Antibody Fv variants against an XRE family transcriptional regulator

The target is an XRE family transcriptional regulator from Campylobacterales, possibly a single domain of it: MKDIENLNKDYVQNLYITIGKNVKKIREEKKVSQLALAQAIGHKSVTVISCCEICYKNYHFNIEHLAKIAYVLDVDIEDFFKIK

The starting Fv, with VH and VL each numbered sequentially: VH: EVQLVESGGGLVQPGGSLRLSCAASGFTFSLYLMNWVRQAPGKGLEWVGEIADEDLGYTTHYAESVKGRFTISRDDSKNSLYLQMNSLKTEDTAVYYCARLEMVERGLNPHLAGLDPWGQGTTVTVSS VL: DIVMTQTPLSLSVTPGQPASISCKSSQSLLGTNGKDSFNWVLQKPGQSPQRLIYEGTTRSSGVPDRFSGSGSGTDFTLKISRVEAEDVGVYYCMQTFTLTTFGQGTKLEIK

This is the structural model for those sequences.
């Protein structure tokens, strides 16, 4: 097994940033506002989408968020993890 | 009209406790993250902490200077924000403001627009 | 924590003359959305703080157009094209990118 101490210290944070950017990109391609997406996944406010797309104060999407967002936007959950 | 009104300030001895309240009106309080900011006499502004809304799980963040001693809470049914201050020190002497983290939506993209509005403040004095 | 450094800390201005305040952050405040998590806040004498500028350049509602914000990333400037008596107070820069921190404040006075 690899030694965890050799993992780049920013790796996980950069992954959250990538996921947030991909959610934003795909949501905009689908012409969906942050409020509309938030309401579609059962939230009252825009705060989850708004904060997690930019990782405000280290807020980030969890698996439940991503599963629901993928479903309502009709994309694969794996699309949020792509580094392109 | 959007308003925030703080209350509960007073004189307390070092090691004591005090609970501040902030009453919100004129907006849907439950949809916003809320902040406490303080200002020591003759000094600048210092952020104390933030509490998220229900959709973000009421998550809290604190400045290192107050972590472990202060607790932020909210009651959305009463449109109220609270700051419980324990183990008070003379350095905690300040005017305490509550402030709303505003979010604005422009087209498809909301923007975090900083703290607006601010309350009038309530004064806490920690002295022997 | 992100350190916010304001210059000058005190400013004395003849009425009708311009004023300029600088703020530098210890790291970039530019978000992945292309916007800076940066604000200017004014505290007038005896009053609570009020937001003047958000996202580095956008005036809050009711703020006169003689106030303008510029800059991005780490360097931000607030300008007042013609200072008026009502502009006296302490100006703070504020970041909300990581936690929240304020600059030291710039006291604006009329001479």
């Amino acid at each position: 097994m690899k030694d965890i101490e050799n993992l780049n210290k920013d790796y996980v944070q950069n992954l959250y940033i990538t996921i947030g950017k991909n959610v934003k990109k795909i949501r905009e391609e689908k012409k969906v506002s942050q409020l509309a997406l938030a309401q579609a996944i059962g939230h009252k406010s825009v705060t989850v989408i708004s904060c997690c797309e930019i990782c405000y104060k280290n807020y980030h999407f969890n698996i439940e968020h991503l599963a629901k967002i993928a479903y309502v936007l009709d994309v694969d959950i794996e699309d949020f993890f792509k580094i392109k | 009209e959007v308003q925030l009104v703080e209350s509960g300030g007073g004189l307390v001895q070092p090691g004591g406790s005090l609970r501040l309240s902030c009453a919100a009106s004129g907006f849907t309080f439950s949809l916003y993250l809320m902040n406490w900011v303080r200002q020591a006499p003759g000094k600048g502004l210092e952020w104390v902490g933030e509490i998220a809304d229900e959709d973000l799980g009421y998550t809290t963040h604190y400045a290192e200077s107050v972590k472990g001693r202060f607790t932020i809470s909210r009651d959305d049914s009463k449109n109220s924000l609270y700051l419980q201050m324990n183990s008070l020190k003379t350095e905690d002497t300040a005017v305490y403001y509550c402030a709303r983290l505003e979010m604005v939506e422009r087209g498809l993209n909301p923007h975090l627009a900083g703290l607006d509005p601010w309350g009038q403040g309530t004064t806490v004095t920690v002295s022997s | 924590d992100i350190v916010m450094t304001q210059t000058p800390l005190s400013l004395s201005v003849t009425p009708g003359q311009p004023a300029s305040i600088s703020c530098k952050s210890s790291q970039s405040l530019l978000g992945t959305n292309g916007k800076d998590s940066f604000n200017w806040v004014l505290q007038k004498p005896g009053q609570s703080p009020q937001r003047l500028i958000y996202e580095g350049t956008t005036r809050s509602s009711g703020v006169p157009d003689r106030f303008s914000g510029s800059g991005s990333g780490t360097d931000f400037t607030l300008k007042i094209s013609r200072v008026e008596a009502e502009d006296v107070g302490v100006y703070y820069c504020m970041q909300t990118f990581t936690l929240t921190t304020f600059g030291q404040g710039t006291k604006l006075e009329i001479k």

All structures and binding changes here are computed predictions for each variant, not measurements.

Does changing VH glutamate 105 to methionine give stronger predicted binding than the starting design? No, predicted binding weakens, and the replacement is dropped. Glu105, in CDR-H3, only grazes target Leu35, and methionine finds no lasting partner. Elsewhere, VH Trp47 loses its contact with target Lys57. That loss may matter, but the local contacts explain little.

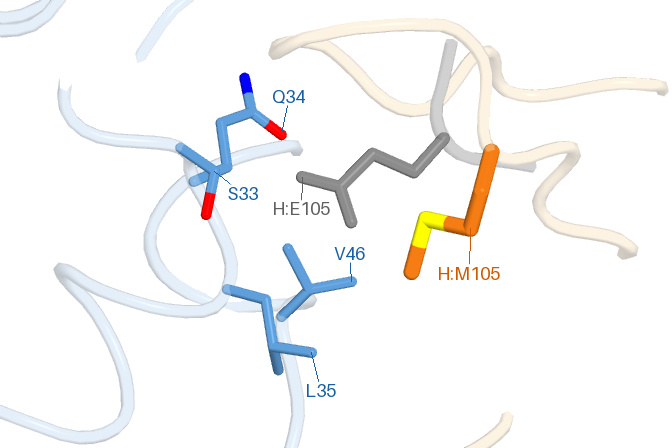
VH glutamate 105 to methionine, with the old side chain in gray, the new one in orange, and target Ser33, Gln34, Leu35 and Val46 in blue. Each close-up shows one of several predicted models, with close polar atoms joined by dashes; the text counts only contacts that most of the models share.

Before I order VL serine 37 to methionine, is it expected to hurt binding? No, it is predicted to help, and it becomes part of the best design so far. Ser37, in CDR-L1, makes no consistent contact with the target, whereas methionine rests against target Ile54. The longer, nonpolar side chain probably reaches a hydrophobic surface that serine is too short to cover.

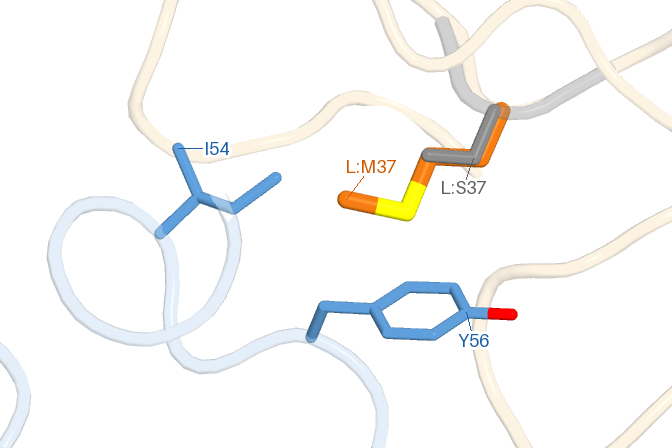
VL serine 37 to methionine, shown with target Ile54 and Tyr56.

What is the expected affinity change for VH leucine 56 to phenylalanine? A decrease, so leucine stays. Leu56, in CDR-H2, lies against target Thr47, Val48, Cys51 and Tyr59. Phenylalanine keeps these and adds target Cys52, but the surrounding contacts shift. VH Glu50 moves its hydrogen bond and packing from target Tyr56 to Tyr59, and VH Asp55 loses a hydrogen bond to target Ser45, although VH Asn35 gains one to target Lys57. The larger ring seems to unsettle more than its extra contact is worth.

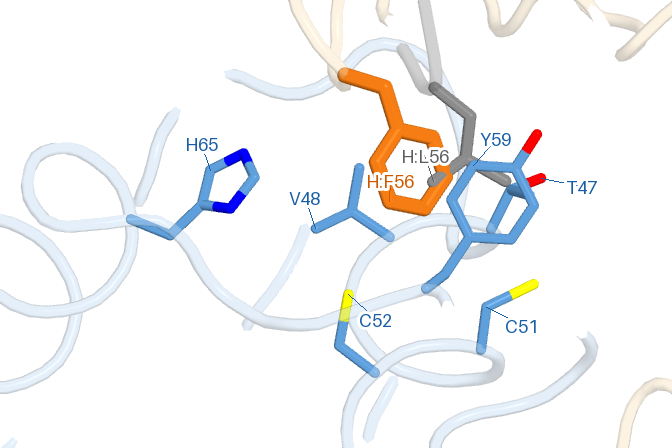
VH leucine 56 to phenylalanine, shown with target Thr47, Val48, Cys51, Cys52 and Tyr59.

Does VH asparagine 109 to histidine strengthen predicted binding? No, it roughly matches the best design so far, which keeps asparagine. Both residues hydrogen-bond from CDR-H3 to target Lys24 and Glu28. Histidine also leans on that glutamate, and VH Met103 picks up target Val46. The preserved hydrogen bonds may be why so little changes.

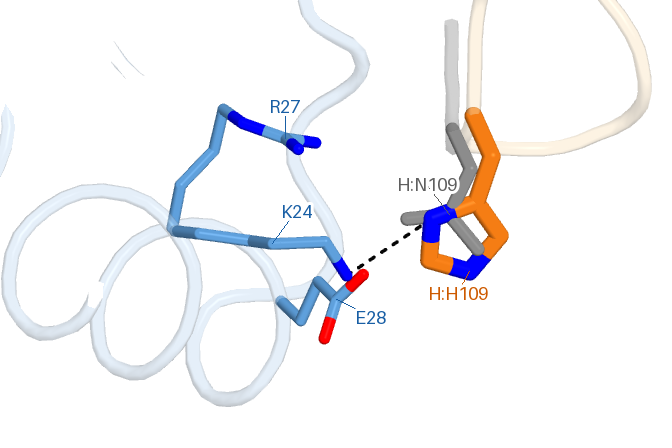
VH asparagine 109 to histidine, shown with target Lys24, Arg27 and Glu28.

Would VL threonine 32 to valine hurt binding? Yes, predicted binding suffers, and threonine is retained. Thr32, in CDR-L1, sits against target Lys21, and valine touches both that lysine and target Ile54. The two side chains are similar in shape, but valine has a methyl in place of the hydroxyl. A polar group may suit this spot better, though no lost contact accounts for the result.

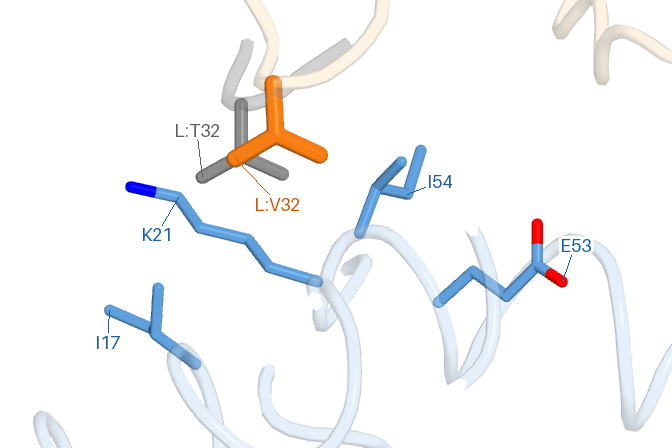
VL threonine 32 to valine, shown with target Ile17, Lys21, Glu53 and Ile54.

What affinity change is expected from VL threonine 98 to glycine? An increase, and glycine is carried forward alongside VL Met37. Thr98, in CDR-L3, has no stable contact with the target. Glycine's backbone hydrogen-bonds to target Lys57, taking over from the backbone of VL Leu99, and VH Asp55 gains a hydrogen bond to target His43. Glycine allows backbone shapes that threonine resists, which may let the loop settle more comfortably against the lysine.

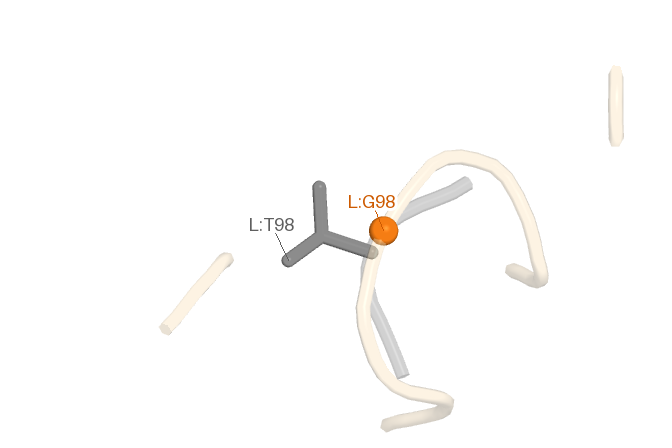
VL threonine 98 to glycine, with no target residue near enough to be drawn.

Does VH aspartate 55 to glutamine bring stronger modelled binding than the best design so far? No, modelled binding weakens, so aspartate stays. From CDR-H2, Asp55 hydrogen-bonds to target His43 and Ser45 and to the backbone of target Lys44 and Ser45. Glutamine retains only the packing against target His43. Among other shifts, VH Leu31 parts from target Lys44, and VH Asn109 loses its bond to target Lys24. A short carboxylate appears to fit this target loop in a way that a longer, neutral amide cannot.

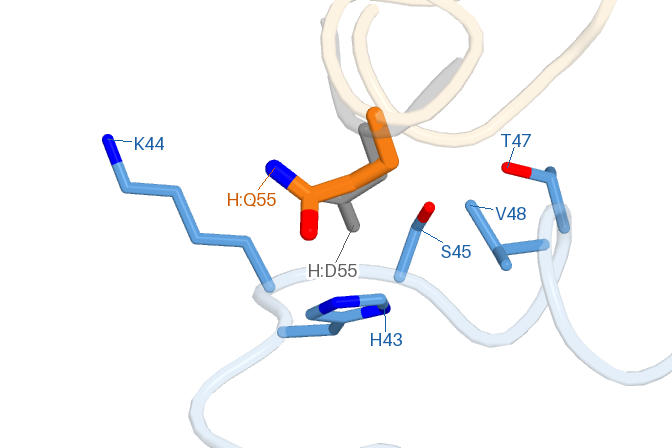
VH aspartate 55 to glutamine, shown with target His43, Lys44, Ser45, Thr47 and Val48.

Before I order VL phenylalanine 97 to leucine, is it likely to harm binding? No, the prediction is essentially neutral, and phenylalanine remains. Either residue at this CDR-L3 position only brushes target Lys57, so the aromatic ring probably contributes little to the interface.

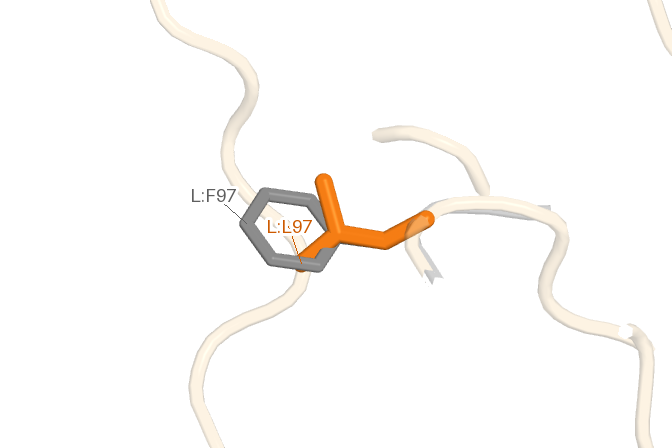
VL phenylalanine 97 to leucine, with no target residue close enough to appear.

What is the expected affinity change for VH aspartate 55 to serine? A large decrease, and the replacement is discarded. Serine still touches target His43, but its hydrogen bonds go to target Thr47 and the backbone of target Val48, replacing aspartate's bonds to the His43 to Ser45 loop. VH Glu54 also trades its salt bridge with target Lys44 for a hydrogen bond to His43, and the VH Leu31 backbone gains a bond to target Ser45. Together with the glutamine step, this suggests that aspartate's particular network matters and that other hydrogen bonds are poor substitutes.

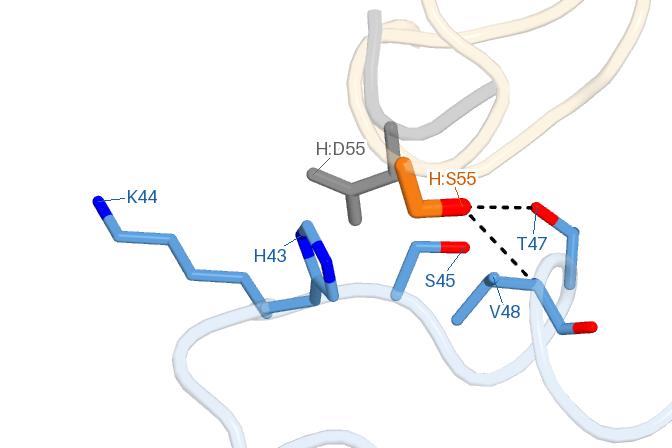
VH aspartate 55 to serine, shown with target His43, Lys44, Ser45, Thr47 and Val48.

Does VL glycine 98 to glutamate improve predicted binding? No, it weakens it, and glycine is kept. The backbone hydrogen bond to target Lys57 returns to VL Leu99, and VH Glu50 stops packing against that lysine. An acid might seem a natural partner for lysine, yet Glu98 forms no steady contact with the target. Since both threonine and glutamate trail glycine, small size or backbone freedom is the likelier need here.

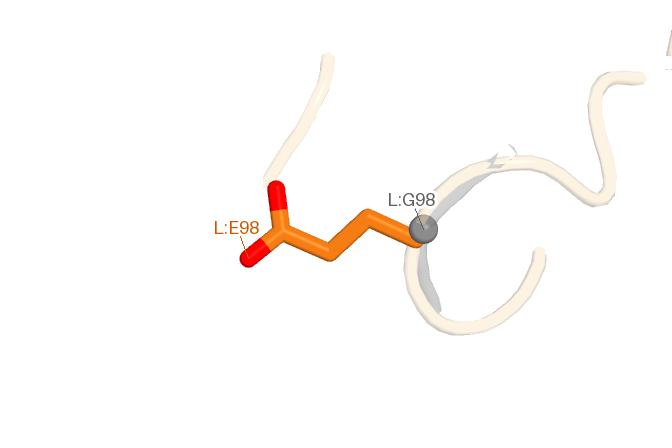
VL glycine 98 to glutamate, with no target residue within drawing range.

Would VH asparagine 109 to aspartate hurt binding? No, it is predicted to be about neutral, and asparagine stays. In the best design so far, Asn109 hydrogen-bonds to target Lys24, Arg27 and Glu28. Aspartate forms salt bridges with the lysine and arginine and touches target Gln34, but it also brings its negative charge close to target Glu28 and Glu53. Attraction and repulsion plausibly cancel on this patch of mixed charge.

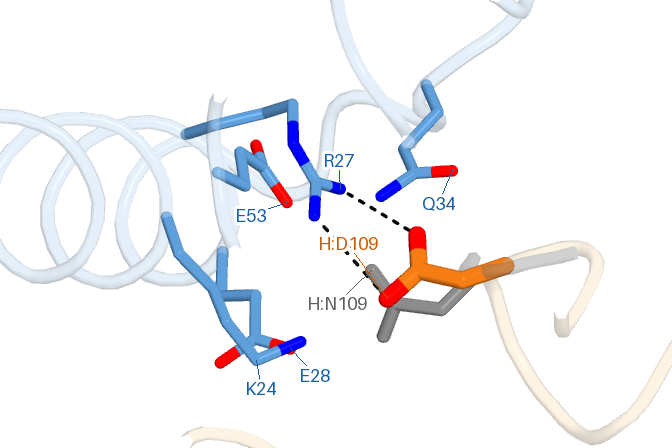
VH asparagine 109 to aspartate, shown with target Lys24, Arg27, Glu28, Gln34 and Glu53.

How is affinity expected to change with VH leucine 33 to proline? It falls sharply, so leucine is retained. Both residues contact target Thr47 from CDR-H1, and the differences lie around them. VH Glu50 loses its hydrogen bond and packing with target Tyr56, and VH Asp53 loses its bond to target Ser45, although the VH Leu31 backbone gains one to that serine. Proline restricts the backbone and lacks an amide hydrogen, so it may distort the support for the neighbouring CDR-H2.

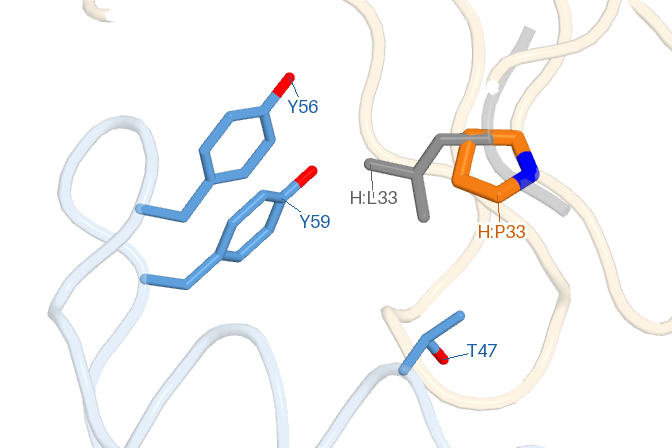
VH leucine 33 to proline, shown with target Thr47, Tyr56 and Tyr59.

Does VH proline 110 to phenylalanine give stronger binding than the best design so far? Yes, stronger binding is predicted, and Phe110 joins VL Met37 and Gly98. Pro110, in CDR-H3, rests on target Gln34 and Val46. Phenylalanine covers target Leu35 and Val46, while its backbone hydrogen-bonds to target Gln34. Nearby, VH Asn109 gains contact with target Gln34, and VH Leu112 with target Ile54. The benefit may come from the ring meeting nonpolar surface, from freeing the backbone of proline's constraints, or from both.

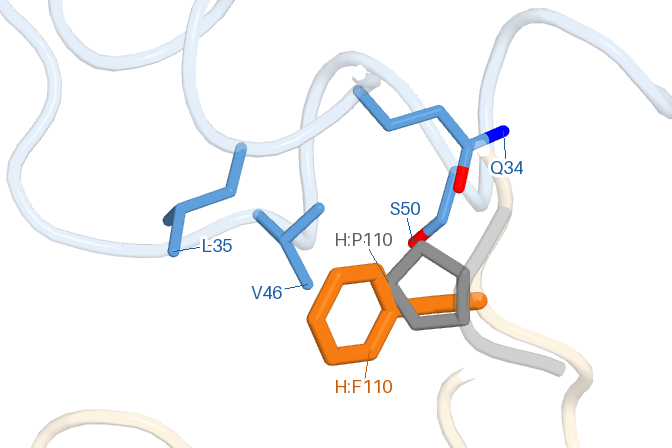
VH proline 110 to phenylalanine, shown with target Gln34, Leu35, Val46 and Ser50.

Before I order VL serine 60 to threonine, should I expect binding to suffer? No, predicted binding is essentially unchanged, and serine stays. Neither residue at this CDR-L2 position holds a contact with the target. VH Leu112 slips away from target Ile54, at no evident cost.

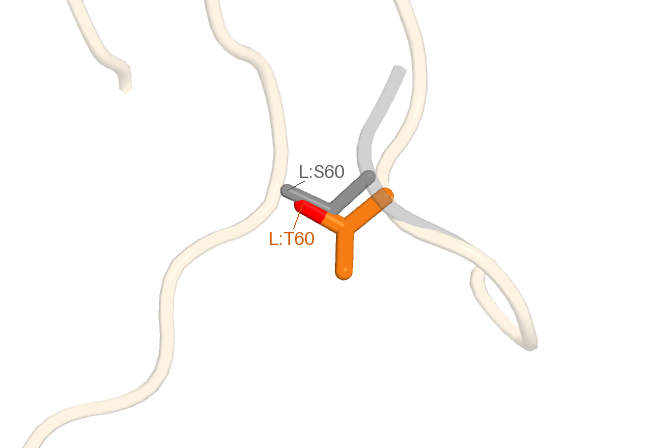
VL serine 60 to threonine, with no target residue near enough to be shown.

What is the expected affinity change for VL asparagine 33 to arginine? None to speak of, so the replacement is not kept. Asn33, in CDR-L1, lies against target Ile54. Arginine preserves that contact and adds a salt bridge with target Glu53, but it also presses against the positively charged target Lys24, which loses its hydrogen bond to VH Asn109. The gain and the costs appear to balance.

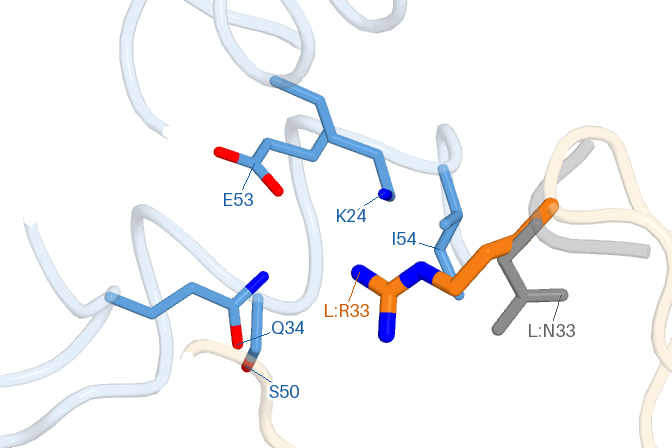
VL asparagine 33 to arginine, shown with target Lys24, Glu53 and Ile54.

The best design overall carries VL serine 37 to methionine, VL threonine 98 to glycine and VH proline 110 to phenylalanine. Its predicted binding is far better than that of the start, and its interface is modelled with confidence.

Its sequence is: VH: EVQLVESGGGLVQPGGSLRLSCAASGFTFSLYLMNWVRQAPGKGLEWVGEIADEDLGYTTHYAESVKGRFTISRDDSKNSLYLQMNSLKTEDTAVYYCARLEMVERGLNFHLAGLDPWGQGTTVTVSS VL: DIVMTQTPLSLSVTPGQPASISCKSSQSLLGTNGKDMFNWVLQKPGQSPQRLIYEGTTRSSGVPDRFSGSGSGTDFTLKISRVEAEDVGVYYCMQTFGLTTFGQGTKLEIK

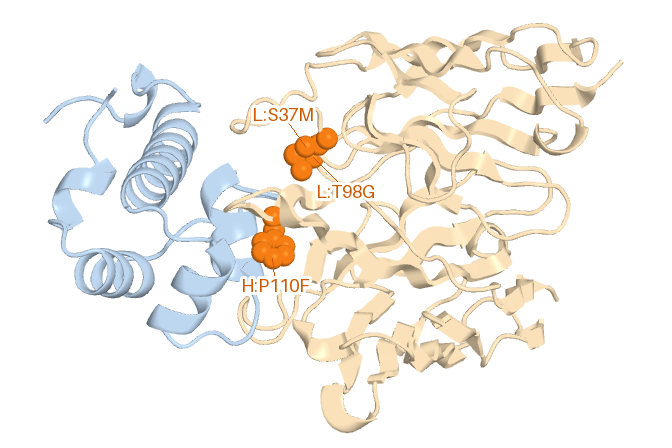
The whole final complex, with the target in pale blue, the binder in pale orange and the side chains that differ from the start as orange spheres.

What does this target want from a binder? The predictions favor a polar grip on the target's His43 to Ser45 loop, centred on the short acid VH Asp55, with VH Asp53 and Glu54 alongside. They favor nonpolar side chains on the helical surfaces: leucine at VH 33 and VH 56 around target Thr47, phenylalanine at VH 110 over target Leu35 and Val46, and methionine at VL 37 against target Ile54. At the target's Tyr56 and Lys57 loop, they favor glycine at VL 98 and an undisturbed VH Glu50. VH 109 accepts asparagine, histidine or aspartate about equally.

The predictions argue against glutamine or serine at VH 55, proline at VH 33, phenylalanine at VH 56 and glutamate at VL 98, and, for less clear reasons, against methionine at VH 105 and valine at VL 32. New charges near target Lys24, Glu28 and Glu53 bring no predicted gain, probably because each salt bridge comes with a like charge close by.